# Nanobody variants against a DUF190 domain-containing protein

The target is a DUF190 domain-containing protein from Nitrospirota, possibly a single domain of it. Its site is largely helical, with a hydrophobic patch bordered by charged and polar residues.

Target sequence: MVYSLKRYFQFKNSAQAGAFLEIANIYGKGRVLGSVVIYEASLEFMVWRKLENLAKMVSECPVRDIDIYKMTSQAGFKAFRKVSQ

Starting nanobody, 124 residues: QVQLVETGGGLVQPGGSLRLSCAASGFFFQFWAMGWARQVPGKGLEWVSYIDFEGKTKYQSSVKGRFTISRDNAKSTVYLQMNSLKPEDTAVYYCARILGFGLSFDATRKYAYWGQGTQVTVSS

The two are predicted to dock like this:
Amino acid sequence: MVYSLKRYFQFKNSAQAGAFLEIANIYGKGRVLGSVVIYEASLEFMVWRKLENLAKMVSECPVRDIDIYKMTSQAGFKAFRKVSQ
Amino acid sequence: QVQLVETGGGLVQPGGSLRLSCAASGFFFQFWAMGWARQVPGKGLEWVSYIDFEGKTKYQSSVKGRFTISRDNAKSTVYLQMNSLKPEDTAVYYCARILGFGLSFDATRKYAYWGQGTQVTVSS
């Protein structure tokens, strides 16, 4: 069952909000406004639960640790094009 | 920038063991699913194992029970313990940062990032 929801995820600051959104944007569409992620998606229940669990983990992560990891530009990305089973 | 560096490969006899390590940097390691793929000579890449941000693991059937994936978030490192190695396990092993949560092998066929690989050779 797919659930279409608009959700607000509250964080301690914009660094945490950005870290969460980087992953969440794979599945839906969101924006950071201050320390809040405004997020909209149509997802299976299990994926919503994973997003909620991720948000909890991110909110418990010290801001300093997140600030140490500057996210790179698109340069340097490598992707598998296929994976054989 | 995202970097994945695999180590721990080498030559080992059948029935032996190796432990692969993948040092990760340039991203929030603890929030991402991670995994291992391998390229067998003359064949394409095949999926070996993954571990999600919550520690849940999955394994390709051919390695289940012999290989163990684990992660150490404090060290930003993912491991592959390989036991009871067979000649068929001979491959270049690649560490990967998996796109999204790693919900299934089929859904994670495209990886966002992977390393240079480490050679594992199982031979008498």

Numbering runs sequentially along each chain, with no antibody scheme. At the start, the binder's Phe31 (CDR1), Phe53 (CDR2) and Phe101 (CDR3) gather around target Leu54, while its Asp52 and Glu54 form salt bridges with target Lys50.

All structures and outcomes here come from computation, not experiment. Each variant is made from, and compared with, the best design so far, called the incumbent.

## F101V

Binder Phe101 lies against target Ile23, Tyr27, Lys50, Leu51 and Leu54, and its backbone hydrogen-bonds to Tyr27. With F101V, the predicted result is a large impairment of binding. The variant cannot be placed reliably on the target. Valine is hydrophobic but probably too short to fill the space the ring occupies.

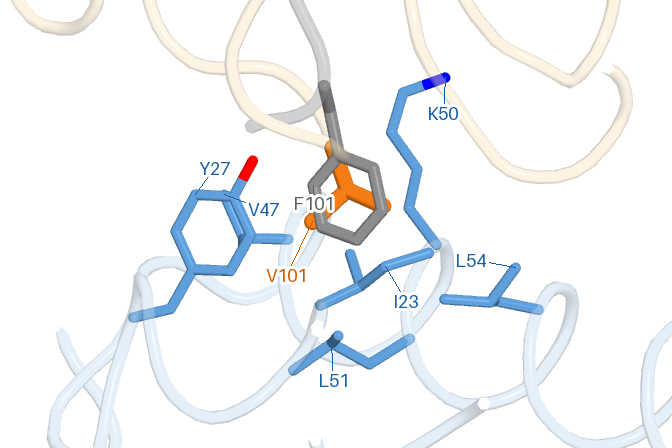
F101V, with the old side chain in gray, the new in orange, and target Ile23, Tyr27, Val47, Lys50, Leu51 and Leu54 in blue. In every panel, a dashed line is a polar contact in that particular model; only those that persist from model to model count as bonds in the text.

## F28N and R109P

Phe28 in CDR1 rests on target Ile66 and Tyr69, and Arg109 in CDR3 grazes target Lys82, Val83 and Gln85. Once F28N and R109P are in the sequence, predicted affinity is far lower. No dependable binding geometry emerges. Lost hydrophobic contact or a proline-constrained loop could be responsible, and the pair does not separate them.

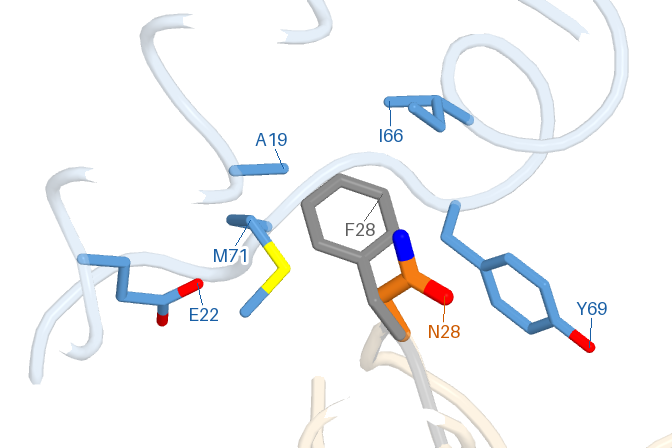
F28N laid onto the earlier design's pose, near target Ile66, Tyr69 and Met71.

## F28T

Here only binder Phe28 changes, replacing the ring that meets target Ile66 and Tyr69. By the model's reckoning, F28T is a stronger binder, and it becomes the incumbent. The nanobody shifts, Thr28 hydrogen-bonds to the backbone of target Asp67, and the backbone of binder Phe27 also bonds to Asp67. A small hydroxyl-bearing residue seems to let CDR1 settle against this target loop.

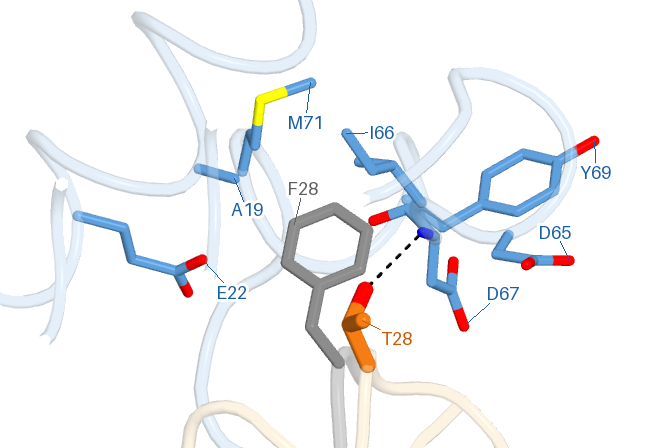
F28T beside target Ile66, Asp67 and Tyr69.

## L103R

Leu103 in CDR3 leans on target Lys50. Modeling suggests that the binder roughly retains its affinity upon L103R, which is not kept. Arg103 still lies along Lys50, and a shift brings binder Leu99 onto target Phe77. Arginine's aliphatic stem may stand in for leucine.

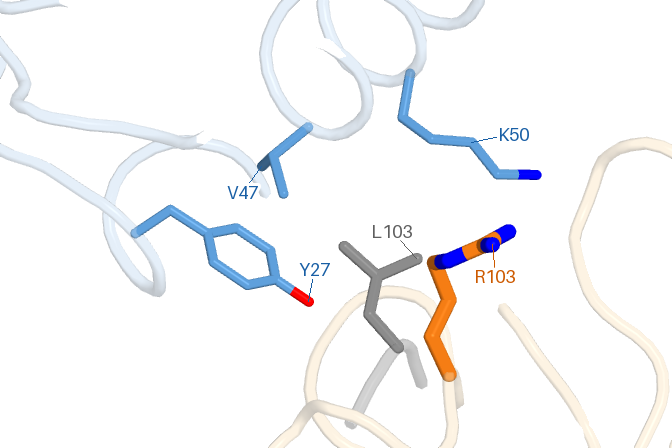
L103R with target Tyr27, Val47 and Lys50.

## Y113S

Tyr113 in CDR3 contacts target Gly76 and Phe77 and hydrogen-bonds to the Gly76 backbone. After Y113S, computed affinity holds, and the incumbent stays. Ser113 has no lasting contact with the target, so the tyrosine's interactions appear dispensable.

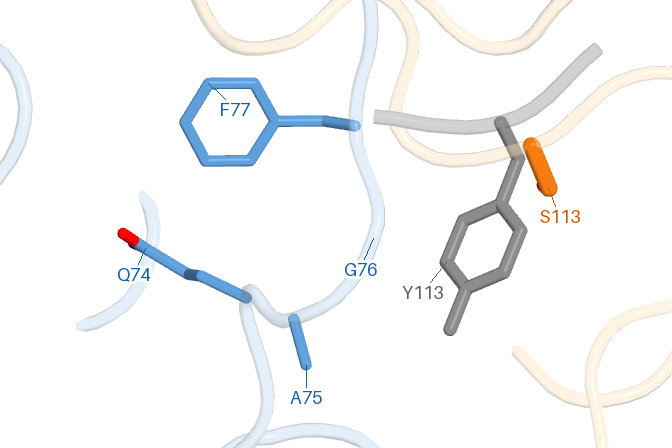
Y113S near target Gln74, Ala75, Gly76 and Phe77.

## G26V

Gly26 in CDR1 only brushes target Asp67 and Lys70. Set against the incumbent, G26V is predicted to bind more weakly. Val26 grazes target Tyr69, and the shifted binder loses the hydrogen bonds from Phe27 and Thr28 to target Asp67. New packing of binder Phe27, Trp47 and Leu99 on target Ile68, Phe80 and Phe77, respectively, does not compensate. Branching close to the backbone may distort CDR1.

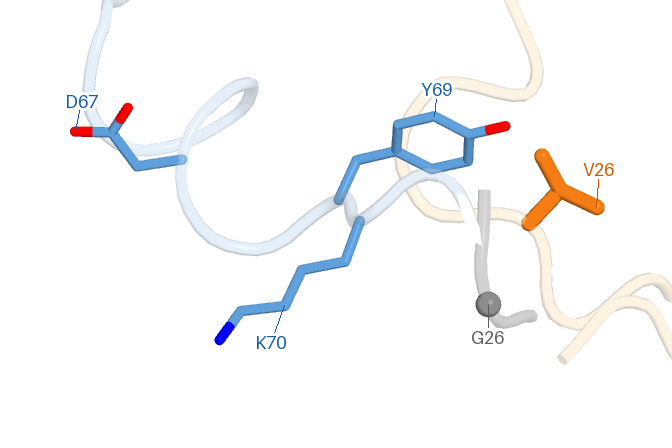
G26V with target Asp67, Tyr69 and Lys70.

## A112D

Ala112 in CDR3 makes faint contact with target Phe77. The binder is changed by A112D, and the model shows enhanced binding, so Asp112 joins Thr28 in the incumbent. In the adjusted pose, Asp112 just reaches target Arg81 and Lys82, and binder Tyr113 stops packing against target Gly76. Attraction between opposite charges is a plausible cause, although no salt bridge appears.

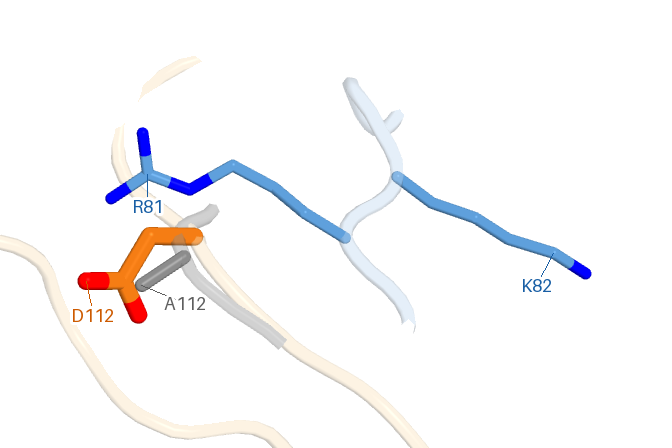
A112D near target Arg81 and Lys82, with the old binder laid onto the new pose.

## F53L

Phe53 in CDR2 covers target Asn53, Leu54 and Met57. With F53L in place, affinity is expected to be much lower. Leu53 keeps only Met57. As the binder moves, its Asp52 loses the salt bridge to target Lys50, and its Gln30 and Glu54 lose their packing on target Met57 and Asn53, respectively. The broad ring probably seats CDR2 on this helix.

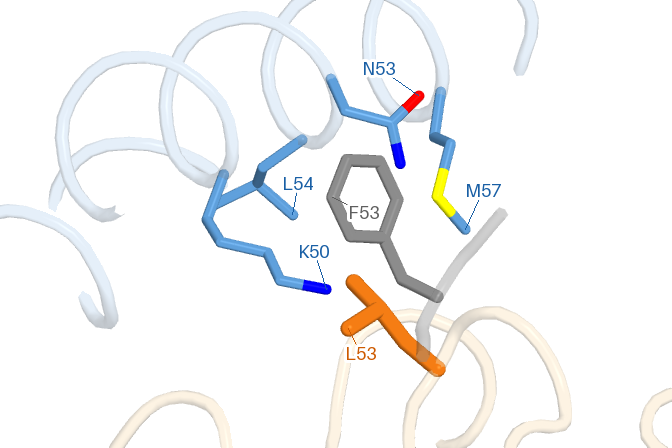
F53L against target Lys50, Asn53, Leu54 and Met57.

## F101Y

F101Y adds a hydroxyl to the binder ring lodged among target Ile23, Tyr27, Lys50, Leu51 and Leu54. The model rates this variant a far weaker binder than the incumbent. Tyr101 keeps the backbone hydrogen bond and its packing on Tyr27 and Lys50, but leaves Ile23, Leu51 and Leu54, and binder Leu103 comes off Lys50. The hydrophobic pocket likely has neither room nor a partner for the hydroxyl.

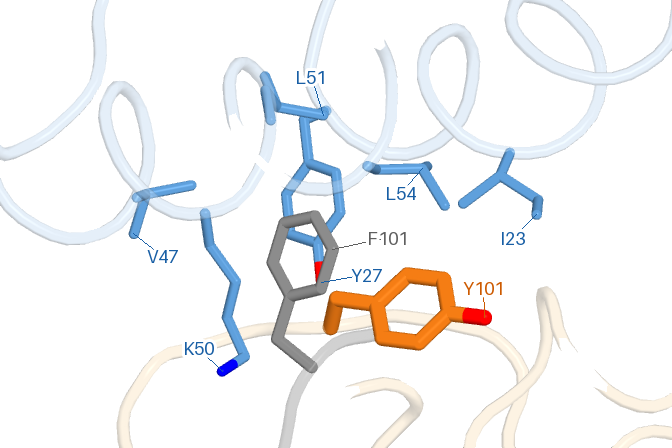
F101Y among target Ile23, Tyr27, Lys50, Leu51 and Leu54.

## T28I and F101W

Binder Thr28 bonds to the backbone of target Asp67, and binder Phe101 fills the pocket beside target Tyr27. Upon T28I and F101W, modeling suggests a large loss of affinity. Ile28 meets target Ile66 and Tyr69, but CDR1's hydrogen bonds to Asp67 vanish as the pose shifts. Trp101 keeps the phenylalanine's partners. The missing bonds, crowding by the larger ring, or both may be to blame.

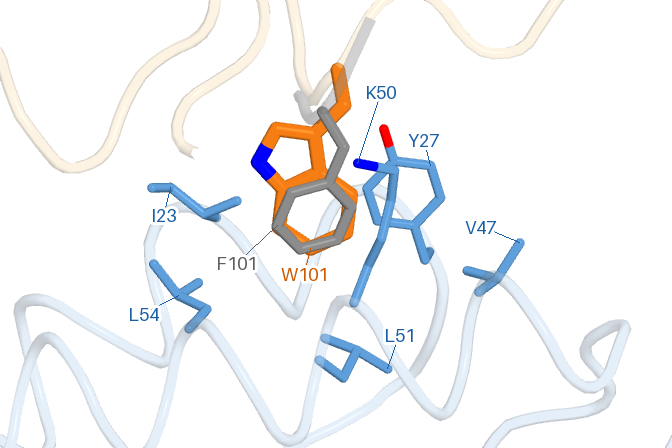
F101W among target Ile23, Tyr27, Lys50, Leu51 and Leu54.

## R109H

In the incumbent, Arg109 skims target Ser84. Following R109H, predicted affinity holds about level, and the mutation is not adopted. His109 finds no steady partner, which suggests that the arginine contributes little.

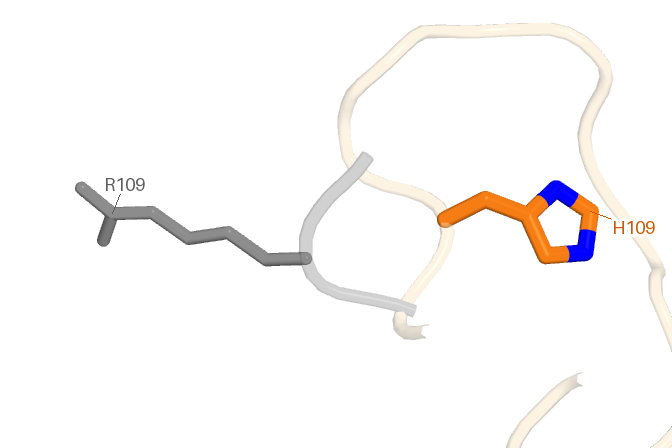
R109H, with the old binder laid onto the new pose and no target residue close enough to draw.

## L99P

Leu99 in CDR3 sits on target Ile26. Compared with the incumbent, the L99P variant binds more weakly in the model. Pro99 hardly reaches target Ile26 and Phe77. Binder Val2 gains contact with target Tyr69, while binder Gln30 leaves target Met57. Proline lacks leucine's reach and may also strain the base of the loop.

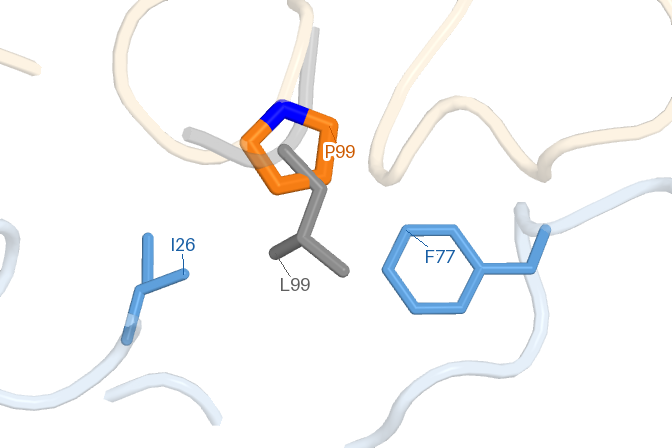
L99P near target Ile26 and Phe77, with the old binder laid onto the new pose.

## R109V

Binder Arg109, lightly touching target Ser84, is changed by R109V. The prediction is essentially no net effect on binding, and arginine stays. Val109 only grazes target Phe80 and Lys82, apparently too lightly for its hydrophobicity to matter.

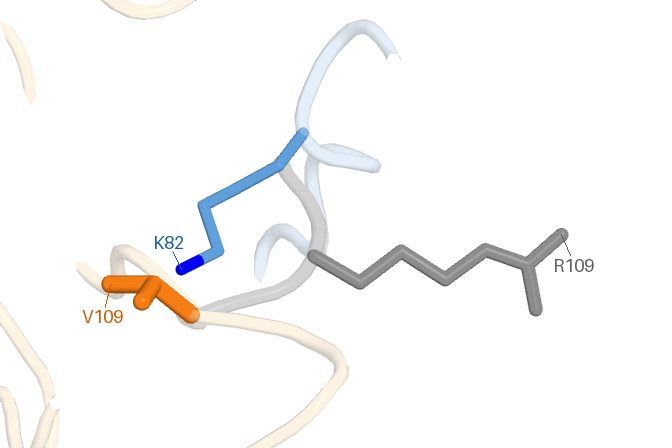
R109V near target Lys82, with the old binder laid onto the new pose.

## G26K

Binder Gly26 now has only marginal contact with target Asp67. Once G26K is in the sequence, computed affinity is about unchanged, and glycine is retained. Lys26 brushes target Asp67 and Lys70, and the neighboring hydrogen bonds survive. The position evidently accepts a side chain, so valine's penalty may lie in its branched shape.

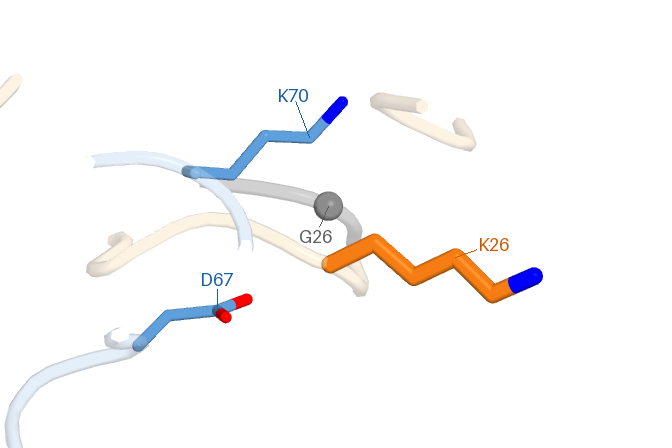
G26K beside target Asp67 and Lys70.

## F31M

Phe31 in CDR1 nestles among target Ala19, Leu54, Met57, Val58 and Cys61. By the model's reckoning, F31M is a much weaker binder. Met31 keeps most of these partners, trading Cys61 for target Ile23, but the pose shifts and binder Phe27 loses its bond to target Asp67. A flexible chain probably fills this hollow less well than a rigid ring.

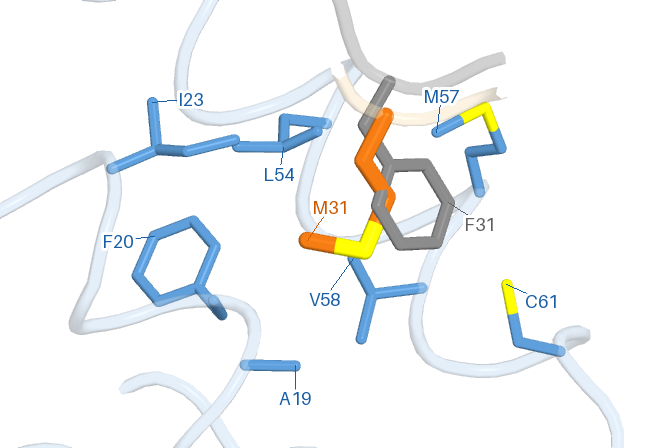
F31M among target Ala19, Ile23, Leu54, Met57, Val58 and Cys61.

## G102E and T108D

In CDR3, Gly102 scarcely touches target Tyr27, and Thr108 has no stable target contact. As a result of G102E and T108D, predicted affinity decreases. Neither new residue engages the target steadily, so contacts do not explain the drop. Losing glycine's flexibility beside binder Phe101 is one possibility, but neither mutation is tested alone.

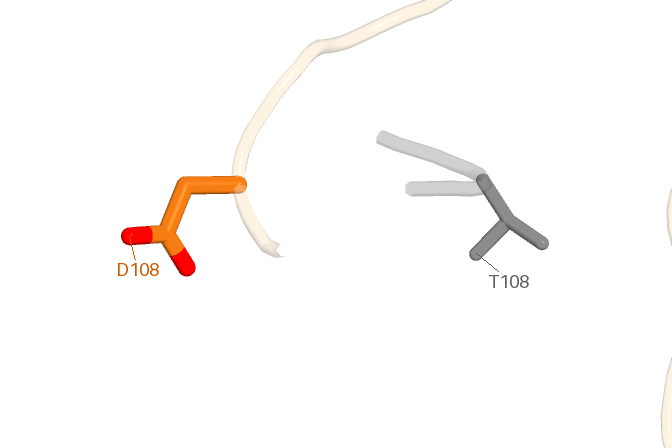
T108D, with the old binder laid onto the new pose and no target residue close enough to draw.

## R109F

R109F puts an aromatic ring where binder Arg109 skirts target Ser84. Variant and incumbent are predicted to bind about equally, and the incumbent stays. The pose moves, yet Phe109 makes no persistent contact, consistent with a position at the fringe of the interface.

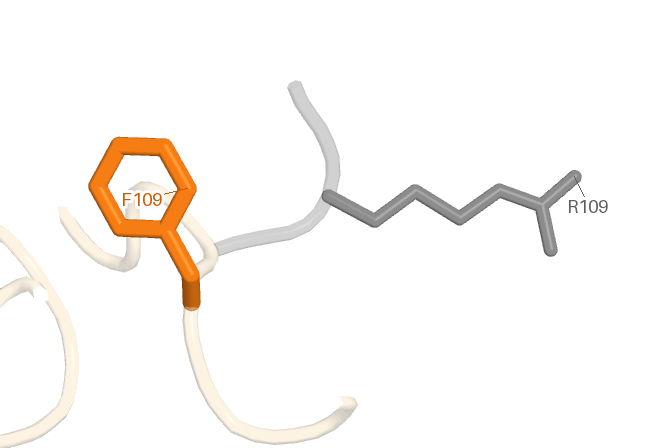
R109F, with the old binder laid onto the new pose and no target residue close enough to draw.

## T28Y and F53K

Binder Thr28 bonds to the target's Asp67 backbone, and binder Phe53 lies across target Asn53, Leu54 and Met57. What follows T28Y and F53K in the model is severely impaired binding. No trustworthy pose is found. Tyrosine may be too bulky for threonine's niche, and lysine may suit the hydrophobic surface poorly, but their shares are unknown.

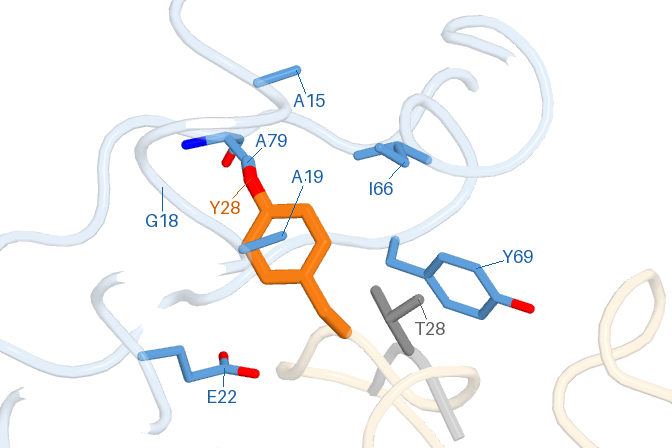
T28Y near target Ala19, Glu22, Ile66 and Tyr69.

## E54D and R109N

Glu54 in CDR2 forms a salt bridge with target Lys50 and both touches and hydrogen-bonds to target Asn53. Binder Arg109 grazes target Ser84. With E54D and R109N in the sequence, predicted affinity is higher, and both are carried forward.

In the shifted pose, Asp54 keeps the salt bridge but releases Asn53, Asn109 has no steady contact, and binder Gln30 leaves target Met57. The shorter acid may pair with Lys50 more favorably, but the contacts show no clear gain and neither mutation can be credited alone.

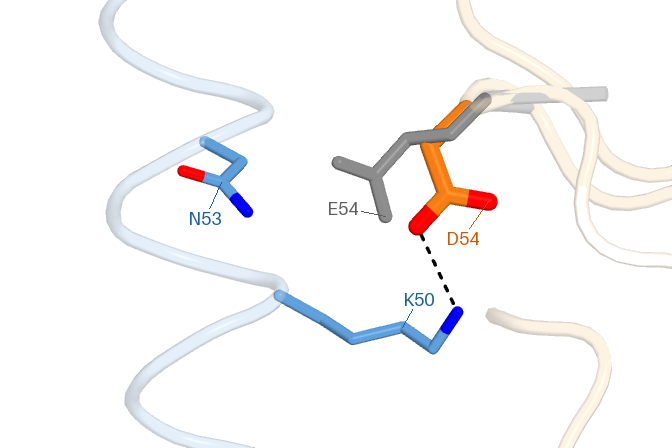
E54D with target Lys50 and Asn53.

## The final design and what the target wants

The best design carries F28T, E54D, R109N and A112D. It is predicted to bind far better than the start, with a confidently modeled interface.

Final sequence: QVQLVETGGGLVQPGGSLRLSCAASGFTFQFWAMGWARQVPGKGLEWVSYIDFDGKTKYQSSVKGRFTISRDNAKSTVYLQMNSLKPEDTAVYYCARILGFGLSFDATNKYDYWGQGTQVTVSS

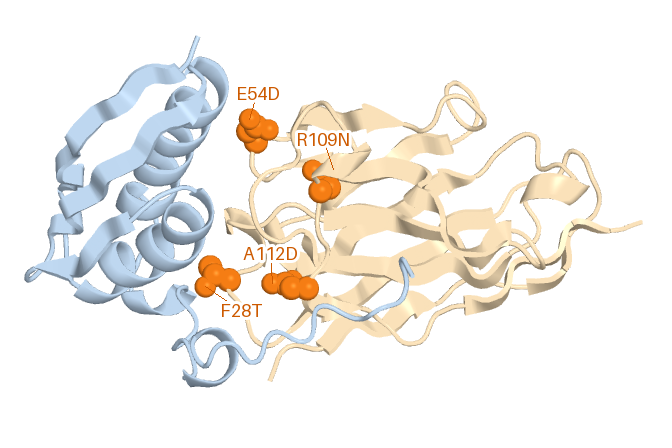
The final complex, with the target in pale blue, the binder in pale orange and the side chains that differ from the start as orange spheres.

The predictions favor phenylalanine at binder positions 31, 53 and 101, on the hydrophobic helical surface around target Leu54. Even conservative replacements (Met31, Leu53, Tyr101) are heavily penalized. Binder Trp32, never varied, and Leu99 extend the packing to target Ile26.

Around this core, they favor small polar and acidic side chains. Binder Thr28 and the Phe27 backbone hydrogen-bond to target Asp67, binder Asp52 and Asp54 pair with target Lys50, and binder Asp112 lies near target Arg81 and Lys82. Binder position 109 tolerates varied chemistry, and Lys26, Arg103 and Ser113 each make little difference.

The predictions argue against replacing the core phenylalanines, placing valine at binder position 26 or proline at 99, or disturbing CDR1's hydrogen bonds to target Asp67.